# A nanobody against FbpA: mutations at positions 33 to 106

The target is Fur-regulated basic protein FbpA from Bacillaceae, and the binder is a nanobody. Structures and outcomes alike are computed here; none come from measurements.

Target sequence: MDIFDEHAKVLKKLFDNKKAQKEIIEKMGNGINSELENQLQTLKKEYCVLSKLERTYDDRYEFN

Starting nanobody: QVKLEESGGGLVQAGGSLRLSCAASGRTFSRLNLGWFRQTPGKERELVAAIFWKGGFTHYADSVKGRFTISRDNAKSTVYLQMNSLKPEDTAVYYCAAWDSESGNLYWGPGTQVTVSS

Predicted starting complex, target first:
């Protein structure tokens, strides 16, 4: 799998993660729910890791 | 912040063509990577095409190679998807997406329906 295909998979994961966060926020609404809050924090941590990884791909394209 | 809005969807016969547009409002369009996703009922969302700000490099899903072309017009802050030789399998909601690698910010539009009849 080349660098371009890897980058595309990371982007898909970022978009899916953001959608999942939005859905959890909608489920919580104005209510308090510690399980949903924990899931949201897990997703936010994952998003941060994926975003950091995504930033590394631009430097890998300089030979194109 | 960036807002994305798709247009150009609709009903088209198999073998036909359609051009989707995605207008971006906000700052720094020229530094954004842009792409199109699609989703059919009962299937996972699929990245269809991407165009990168650096070098204008493009990527396509195997299912659309040779039929679809992504392009961007930085002066109009717009990304396009030219869809030729459309098949019923191309029926989906198409979503415009943008991402800024420096900030990690990520944007998507509300989607536009494309329906290809046989």
């Amino acid at each position: 799998m080349d660098i371009f295909d890897e980058h595309a998979k990371v982007l898909k994961k970022l978009f899916d993660n953001k959608k999942a966060q939005k859905e959890i926020i909608e489920k919580m609404g104005n209510g308090i729910n510690s399980e949903l809050e924990n899931q949201l924090q897990t997703l936010k941590k994952e998003y941060c890791v994926l975003s950091k990884l995504e930033r590394t791909y631009d430097d890998r394209y300089e030979f194109n | 912040q960036v807002k994305l809005e798709e247009s150009g969807g609709g009903l088209v016969q198999a073998g036909g063509s359609l051009r989707l547009s995605c207008a971006a409002s906000g700052r720094t369009f020229s530094r954004l990577n842009l792409g199109w996703f699609r989703q059919t009922p009962g299937k996972e969302r699929e990245l269809v095409a991407a165009i990168f700000w650096k070098g204008g490099f493009t990527h396509y899903a195997d299912s659309v190679k040779g039929r679809f072309t992504i392009s961007r017009d930085n002066a109009k802050s717009t990304v396009y998807l030219q869809m030729n030789s459309l098949k019923p399998e191309d029926t989906a909601v198409y979503y415009c997406a943008a991402w800024d690698s420096e900030s990690g910010n990520l944007y998507w539009g509300p989607g536009t329906q494309v329906t290809v009849s046989s």

Residues are numbered sequentially along each chain.

## The site

The target offers a greasy surface built from Phe4, Ala8, Leu11, Leu14 and Phe15, all in helices. Beside it lie the acidic residues Glu54 and Asp58, with Tyr47 and Ser51 nearby and Tyr61 in a loop. The starting binder meets this surface mainly with CDR2 (Phe52, Phe57, His59) and CDR3 (Ala97, Trp99, Ser101, Gly104, Leu106), helped by framework residues such as Phe37 and Leu47.

Each round mutates the best design so far, called the reference. A mutation is carried forward only if its variant is predicted to beat the reference.

## Round 1: p.Phe57Ile

Would p.Phe57Ile be a step backward for this binder?

Result: No, more like standing still; predicted binding is about the same, and the reference stays.

Phe57 sits in CDR2 and packs against the target's Phe4. Ile57 is greasy but has no ring, and it makes no steady contact with the target. Elsewhere the binder's Phe37 gains Leu11, Glu44 gains Lys12 and Leu47 gains Phe4, which may offset the loss.

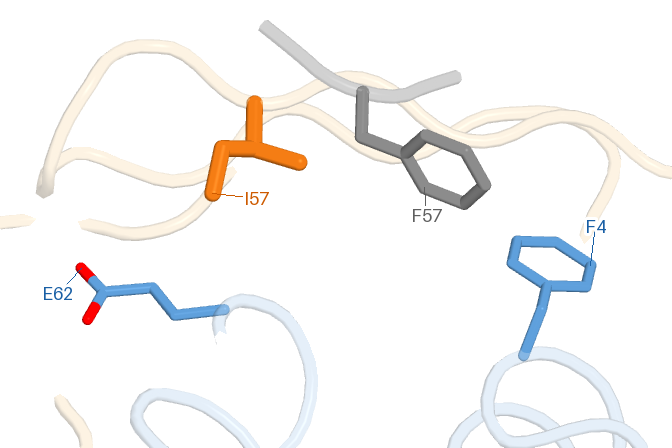
Close-up of p.Phe57Ile near the target's Phe4 and Glu62, with the old side chain gray, the new one orange and the target's residues blue. Throughout, dashed lines are the polar contacts of just the one model drawn; the text counts only contacts that most of the models share.

## Round 2: p.Ala97Arg/p.Glu102Asp

Could you possibly give me your verdict on p.Ala97Arg/p.Glu102Asp: a help, a hindrance, or neither for binding the target?

Result: A hindrance, by prediction; the reference stays.

Both residues are in CDR3. Ala97 lies against the target's Phe15, while Glu102 has only a marginal contact with the target's Arg55. The variant cannot be modelled with confidence, so its new contacts are unknown. A likely reason is that Arg97 brings bulk and charge to a spot where a small side chain meets a greasy ring, though the pair does not separate its effect from that of Asp102.

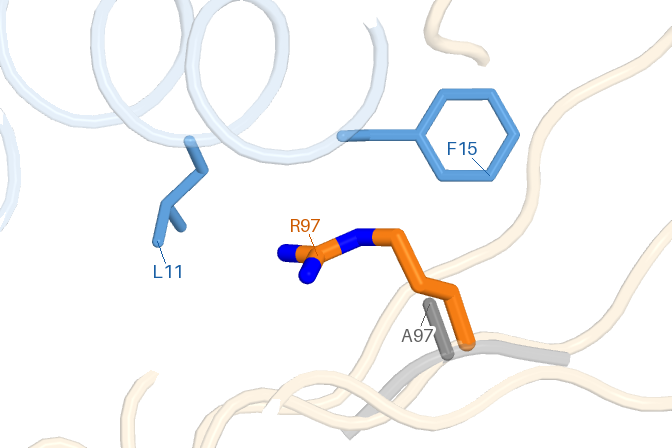
Close-up of p.Ala97Arg near the target's Leu11 and Phe15.

## Round 3: p.Ser101Lys

Does the p.Ser101Lys variant retain less affinity for the target than the running best?

Result: No, it is predicted to retain about the same, and the reference stays.

Ser101, in CDR3, hydrogen-bonds to the target's Glu54 and Asp58. Lys101 replaces those bonds with salt bridges to the same two acids and also packs on Asp58. Opposite charges suit each other, but the binder's Trp99 loses its hydrogen bond to Glu54, which may cancel the gain.

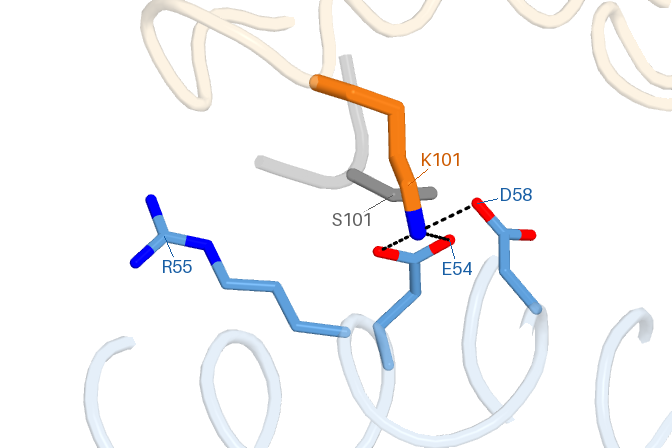
Close-up of p.Ser101Lys near the target's Glu54, Arg55 and Asp58.

## Round 4: p.Ala97Val

Would p.Ala97Val be a step backward for this binder?

Result: No, it is closer to standing still; the prediction is about level, and the reference is unchanged.

Ala97 touches the target's Phe15, and Val97 has no steady contact with the target. Val is only slightly larger and still nonpolar, which may be why the change is tolerated. The contact with Phe15 through this residue seems to carry little weight by itself.

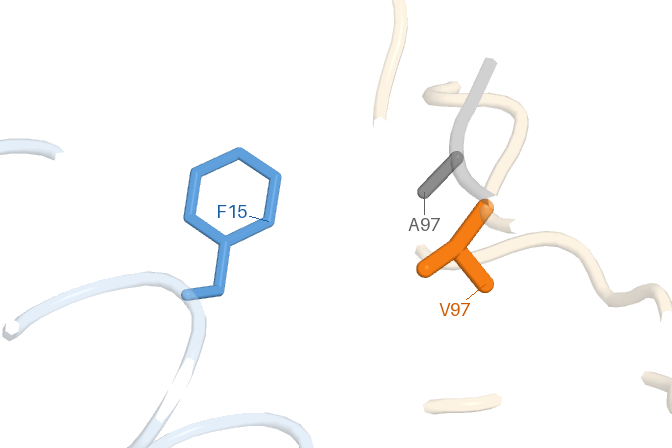
Close-up of p.Ala97Val near the target's Phe15.

## Round 5: p.Phe52Val/p.Gly104Leu

Could you possibly give me your verdict on p.Phe52Val/p.Gly104Leu: a help, a hindrance, or neither for binding the target?

Result: A hindrance; binding is predicted to worsen, and the reference stays.

Phe52, in CDR2, packs among the target's Phe4, His7 and Tyr61. Gly104, in CDR3, gives a hydrogen bond from its backbone to Tyr47. No reliable pose emerges for the variant. Val52 is smaller and lacks the ring, so it probably fills the greasy site less well, but Leu104 could share the blame.

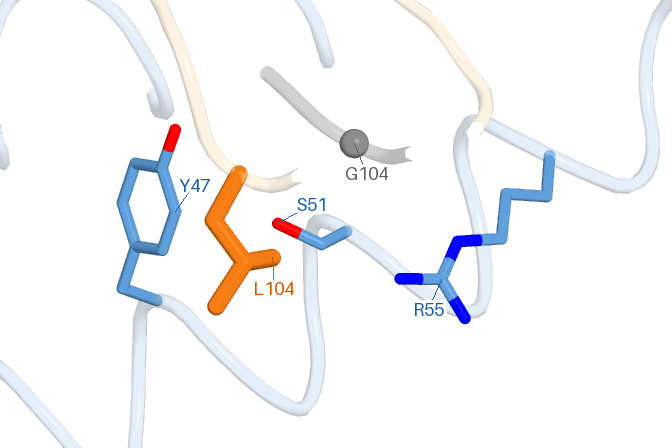
Close-up of p.Gly104Leu near the target's Tyr47, Ser51 and Arg55.

## Round 6: p.Ala97Lys/p.Gly104Leu

Does the p.Ala97Lys/p.Gly104Leu variant retain less affinity for the target than the running best?

Result: Yes, it is predicted to retain less, and the reference stays.

In the reference, Ala97 rests on the target's Phe15 and the backbone of Gly104 bonds to Tyr47. What replaces these contacts is unclear, because the modelled pose is not dependable. A charged Lys97 is a poor match for Phe15, which may contribute, but the two mutations cannot be told apart here.

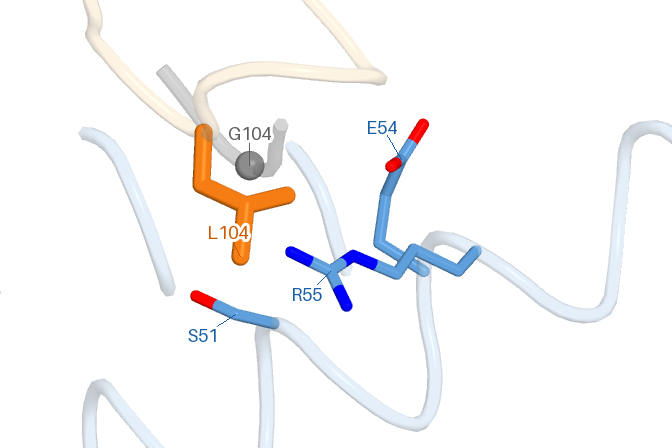
Close-up of p.Gly104Leu near the target's Ser51, Glu54 and Arg55.

## Round 7: p.Asn33Glu/p.Trp53Arg

Would p.Asn33Glu/p.Trp53Arg be a step backward for this binder?

Result: No, a step forward; predicted binding improves, and both mutations are carried into the new reference.

Asn33 (CDR1) sits at the margin of the target's Glu54 and Asp58, and Trp53 (CDR2) only grazes Asp58. Arg53 now forms a salt bridge with Asp58. Glu33 packs on Leu11 but places a negative charge near two others. The new salt bridge is the likelier source of the gain, though the pair does not prove it. The binder's Phe52 also gains Ala8, and its Lys54 gains Tyr61.

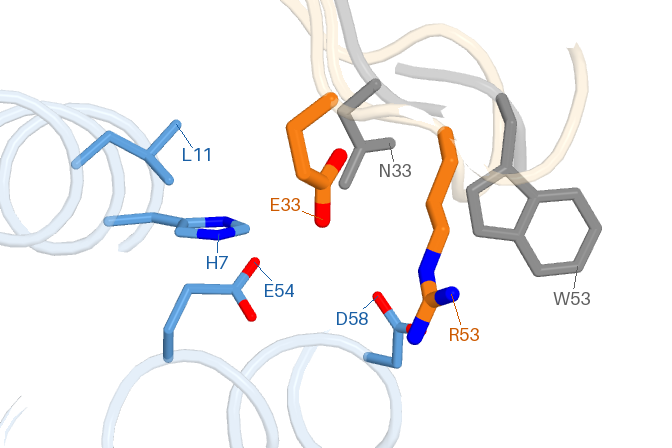
Close-up of p.Asn33Glu/p.Trp53Arg near the target's His7, Leu11, Glu54 and Asp58.

## Round 8: p.Phe52Val/p.Arg53Tyr

Could you possibly give me your verdict on p.Phe52Val/p.Arg53Tyr: a help, a hindrance, or neither for binding the target?

Result: A hindrance, and a large one by prediction; the reference stays.

Phe52 now packs on five target residues: Phe4, His7, Ala8, Leu11 and Tyr61. Arg53 holds its salt bridge with Asp58. The variant has no trustworthy pose. Val52 offers less greasy surface and Tyr53 has no positive charge for Asp58, so either loss could matter.

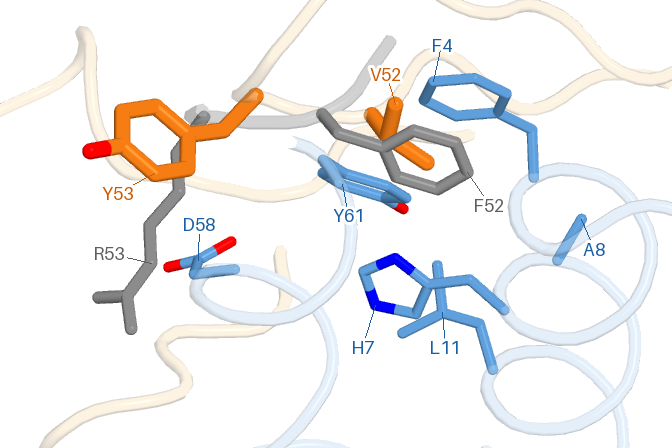
Close-up of p.Phe52Val/p.Arg53Tyr near the target's Phe4, His7, Ala8, Leu11, Asp58 and Tyr61.

## Round 9: p.Phe52Tyr/p.Ala97Leu

Does the p.Phe52Tyr/p.Ala97Leu variant retain less affinity for the target than the running best?

Result: Yes, less is retained in the prediction, and the reference stays.

Phe52 is surrounded by the same five target residues, and Ala97 lies on Phe15. Tyr52 keeps the ring but adds a polar hydroxyl, which may sit badly among greasy neighbours. Leu97 is bulkier than Ala and may also be at fault. The pose is too uncertain to decide between them.

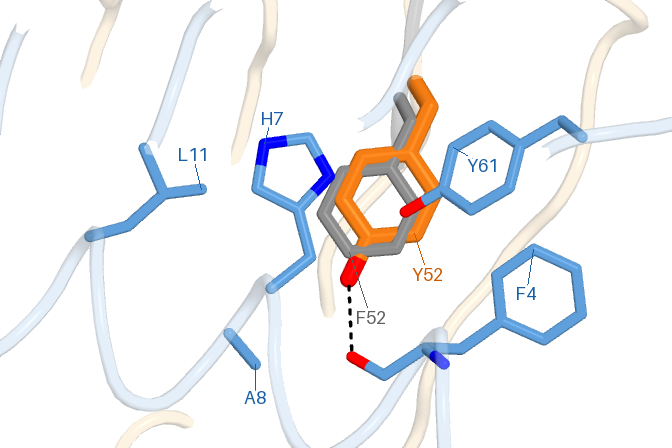
Close-up of p.Phe52Tyr near the target's Phe4, His7, Ala8, Leu11 and Tyr61.

## Round 10: p.Glu33Tyr/p.His59Ile

Would p.Glu33Tyr/p.His59Ile be a step backward for this binder?

Result: Yes, binding is predicted to worsen by a wide margin, and the reference stays.

Glu33 packs on the target's Leu11 close to the like-charged Glu54 and Asp58. His59, in CDR2, hydrogen-bonds to Asp5 and packs on Asp5 and Ala8. Removing Glu33 ends a charge clash, so a loss there is not obvious. Ile59, however, cannot hydrogen-bond to Asp5 through its side chain, which is a plausible part of the harm. The variant's own contacts cannot be read with confidence.

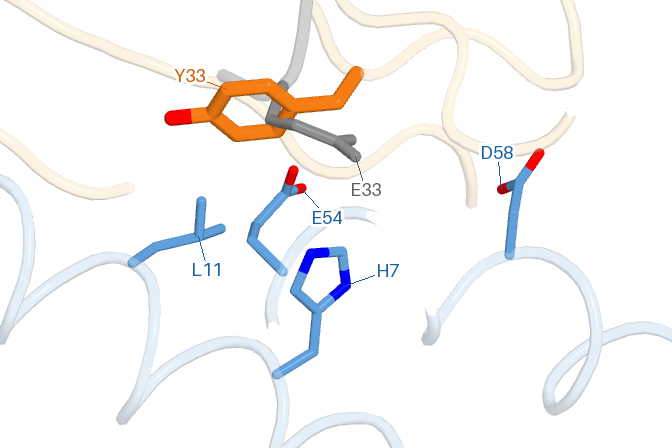
Close-up of p.Glu33Tyr near the target's His7, Leu11, Glu54 and Asp58.

## Round 11: p.Phe52Val

Could you possibly give me your verdict on p.Phe52Val: a help, a hindrance, or neither for binding the target?

Result: A hindrance; the predicted loss is large, and the reference stays.

This round tests position 52 alone. Phe52 touches Phe4, His7, Ala8, Leu11 and Tyr61 on the target, and no sound pose is found once it becomes Val. The smaller side chain without a ring probably leaves this greasy patch poorly covered. Val52 is thus enough to cause a large predicted loss without any partner.

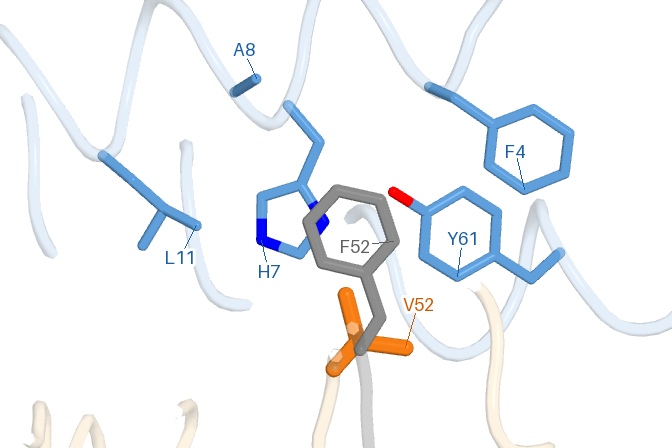
Close-up of p.Phe52Val near the target's Phe4, His7, Ala8, Leu11 and Tyr61.

## Round 12: p.Lys54Asn/p.Ala97Tyr

Does the p.Lys54Asn/p.Ala97Tyr variant retain less affinity for the target than the running best?

Result: Yes, far less according to the prediction, and the reference stays.

Lys54, in CDR2, packs on the target's Asp58 and Tyr61, while Ala97 lies on Phe15. Asn54 is shorter and uncharged, so it suits an acidic neighbour less. Tyr97 is much larger than Ala. Either may be responsible, and the variant's pose is too doubtful to say.

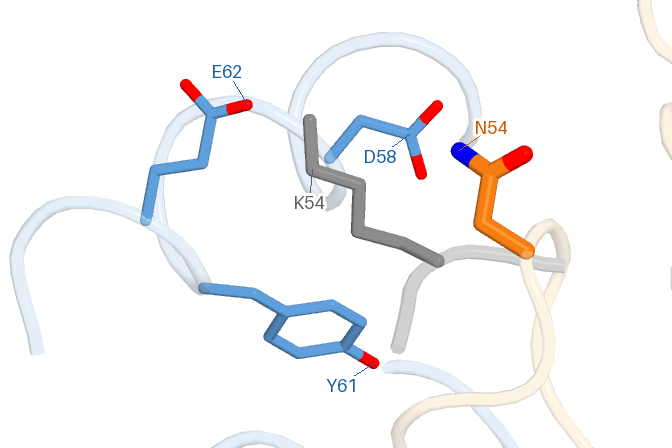
Close-up of p.Lys54Asn, laid onto the earlier design's pose, near the target's Asp58, Tyr61 and Glu62.

## Round 13: p.Thr58Val

Would p.Thr58Val be a step backward for this binder?

Result: No, it stands still; binding is predicted to be about the same, and the reference stays.

Thr58, in CDR2, lies at the rim of the site with only a slight contact to the target's Phe4. Val58 has the same slight contact. The two side chains are similar in size, and with so little touching the target, a small effect is unsurprising.

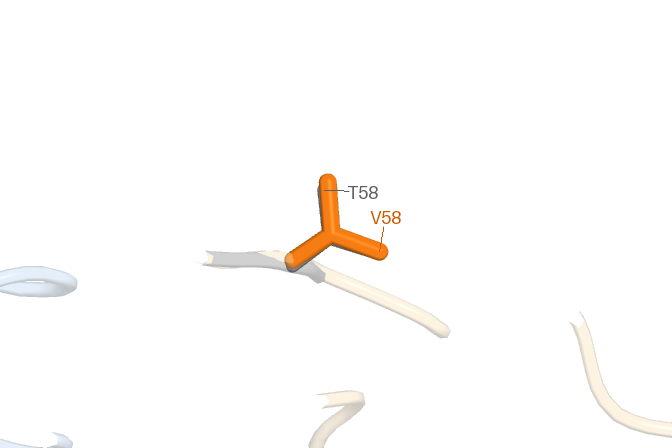
Close-up of p.Thr58Val, where no target residue is close enough to be drawn.

## Round 14: p.Phe57Ile/p.Trp99His

Could you possibly give me your verdict on p.Phe57Ile/p.Trp99His: a help, a hindrance, or neither for binding the target?

Result: A hindrance, by prediction; the reference stays.

Phe57 packs on the target's Phe4 and Tyr61. Trp99, in CDR3, packs on Leu11, Leu14, Tyr47, Ser51 and Glu54, and hydrogen-bonds to Glu54. The variant's pose is unreliable. Ile57 alone is roughly neutral in the earlier reference, so suspicion falls on His99, which is smaller and more polar than Trp. That remains an inference, since the reference has changed since then.

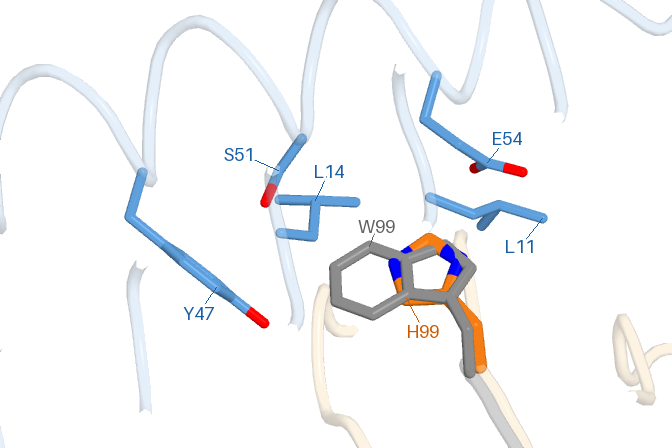
Close-up of p.Trp99His near the target's Leu11, Leu14, Tyr47, Ser51 and Glu54.

## Round 15: p.Gly104Asn

Does the p.Gly104Asn variant retain less affinity for the target than the running best?

Result: No, it is predicted to hold about the same, and the reference stays.

The backbone hydrogen bond to the target's Tyr47 survives. Asn104 also packs on Ser51 and hydrogen-bonds to Arg55, which suits a polar side chain. The contacts do not explain why these additions bring no predicted gain.

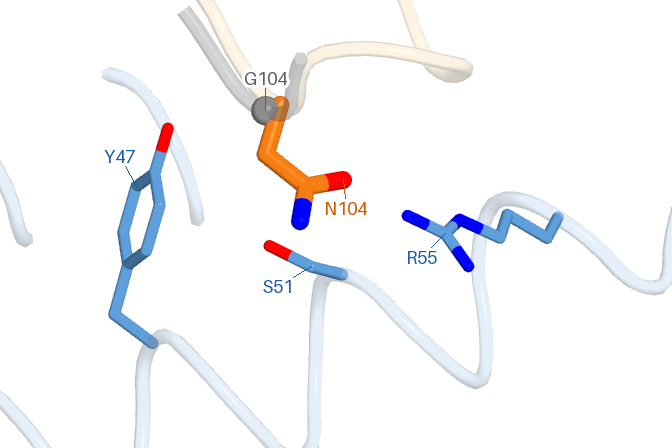
Close-up of p.Gly104Asn near the target's Tyr47, Ser51 and Arg55.

## Round 16: p.Arg53Lys

Would p.Arg53Lys be a step backward for this binder?

Result: No, predicted binding stands about still, and the reference stays.

Lys53 keeps the salt bridge with the target's Asp58, while the binder's Phe57 loses its packing on Tyr61. The preserved positive charge probably accounts for the near-even outcome.

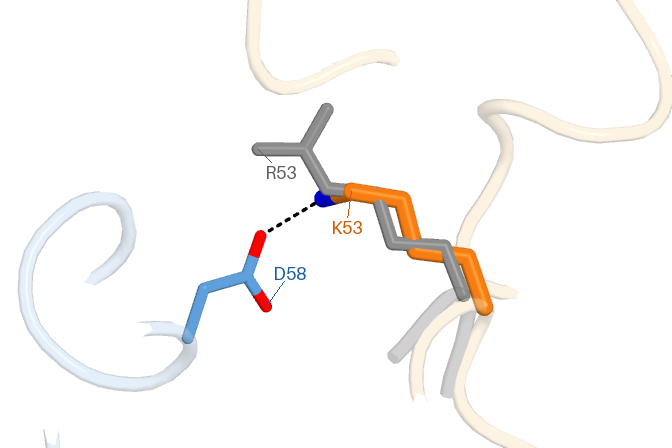
Close-up of p.Arg53Lys near the target's Asp58.

## Round 17: p.Trp99Ser/p.Leu106Ala

Could you possibly give me your verdict on p.Trp99Ser/p.Leu106Ala: a help, a hindrance, or neither for binding the target?

Result: A hindrance; binding is predicted to worsen, and the reference stays.

Ser99 touches only Phe15, giving up all of Trp99's contacts with Leu11, Leu14, Tyr47, Ser51 and Glu54. Leu106, also in CDR3, packs on Leu14, Phe15, Lys18 and Tyr47; Ala106 keeps just Phe15 and Tyr47, with a backbone hydrogen bond to the latter. The binder's Arg45 gains packing on Lys19, and its Trp108 a side-chain hydrogen bond to the backbone of Phe15. These gains evidently do not make up for the greasy surface lost with two smaller side chains.

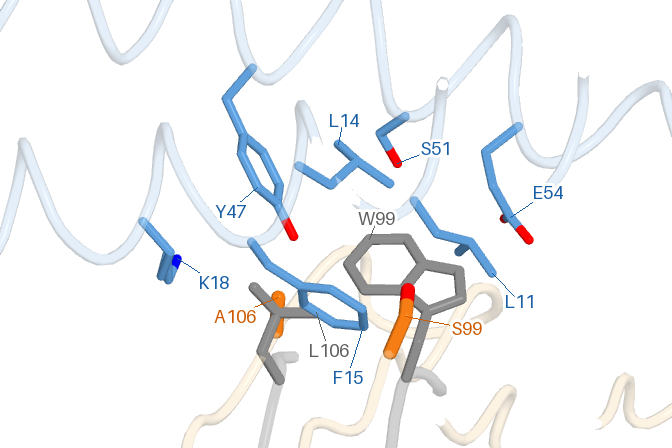
Close-up of p.Trp99Ser/p.Leu106Ala near the target's Leu11, Leu14, Phe15, Lys18, Tyr47, Ser51 and Glu54.

## Round 18: p.Phe57Tyr/p.Glu102Tyr

Does the p.Phe57Tyr/p.Glu102Tyr variant retain less affinity for the target than the running best?

Result: No, it is predicted to hold more, and both mutations join the new reference.

Tyr57 keeps the packing of Phe57 on the target's Phe4 and Tyr61, as an aromatic replacement can. Tyr102, like Glu102, makes only a slight contact with Arg55. The contacts are essentially unchanged, so they do not explain the gain or show which mutation brings it.

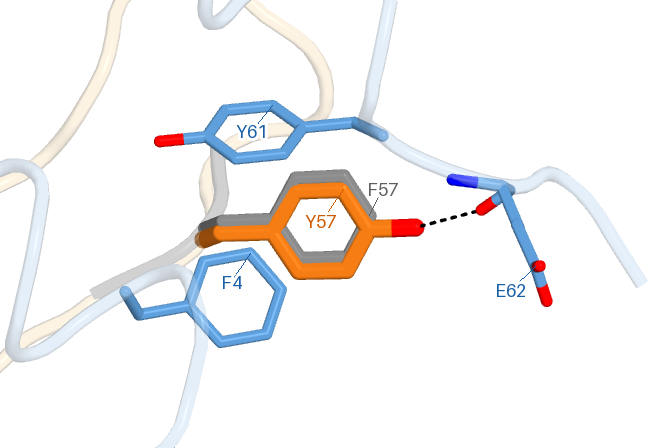
Close-up of p.Phe57Tyr near the target's Phe4, Tyr61 and Glu62.

## Round 19: p.Trp99Tyr

Would p.Trp99Tyr be a step backward for this binder?

Result: No, a step forward, and a large one by prediction; the mutation is carried into the new reference.

Tyr99 still packs on the target's Leu11, Leu14 and Glu54. It gains Phe15, loses its contact with Tyr47, and exchanges the hydrogen bond to Glu54 for one to Ser51. Tyr is smaller than Trp yet still aromatic, with a hydroxyl for polar contact, and that balance may suit this mixed spot better.

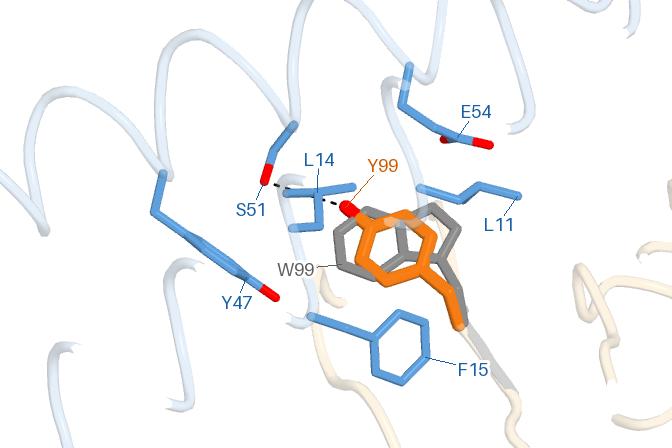
Close-up of p.Trp99Tyr near the target's Leu11, Leu14, Phe15, Tyr47, Ser51 and Glu54.

## The best design

The best design overall is the round 19 variant. It carries p.Asn33Glu/p.Trp53Arg/p.Phe57Tyr/p.Trp99Tyr/p.Glu102Tyr relative to the start and is predicted to bind far better.

Final nanobody: QVKLEESGGGLVQAGGSLRLSCAASGRTFSRLELGWFRQTPGKERELVAAIFRKGGYTHYADSVKGRFTISRDNAKSTVYLQMNSLKPEDTAVYYCAAYDSYSGNLYWGPGTQVTVSS

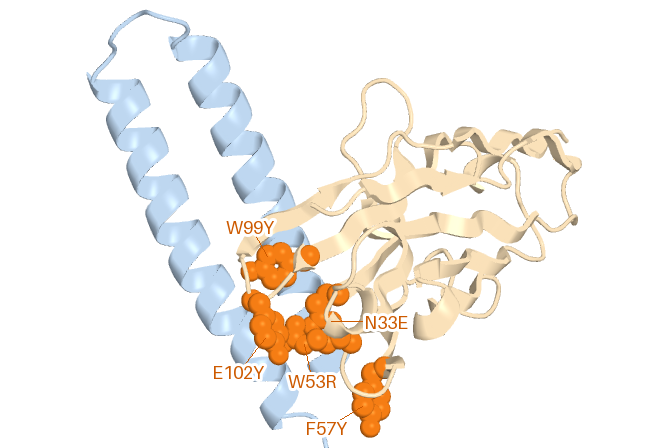
The whole final complex, with the target pale blue, the binder pale orange and the side chains that differ from the start shown as orange spheres.

## What this target wants from a binder

The predictions favor a greasy, aromatic core with polar and charged contacts around it. Position 52 is the clearest case: Phe covers Phe4, His7, Ala8, Leu11 and Tyr61, and Val alone is predicted to cost a great deal. Tyr52 also fares worse, but only alongside Leu97, so its own effect is open.

Position 99 favors Tyr, the one change there tested alone and a large predicted gain over Trp. His and Ser appear only in losing pairs. Leu106 is worth keeping for its greasy contacts, though Ala106 is never tested alone.

At position 53, a positive charge facing Asp58 seems useful, and Arg and Lys are predicted to be about equal. At position 57, Tyr belongs to a winning pair and, in the final model, its side chain hydrogen-bonds to the backbone of Glu62; Ile alone is about neutral. Glu33 comes with a gain but sits near Glu54 and Asp58, so its own worth is uncertain. His59 and Lys54, which face Asp5 and Asp58, are sensible to keep, although their replacements are tested only in pairs.

Position 97 is best kept small. Ala and Val are about equal, while Arg, Lys, Leu and Tyr all sit in losing pairs. Position 104 accepts Gly or Asn, both with the backbone bond to Tyr47; Leu appears only in pairs that lose. Positions 58 and 101 tolerate the single changes tried, with little predicted effect.

The main things to avoid, then, are shrinking Phe52, placing bulk or charge at position 97, and giving up the aromatic ring at position 99.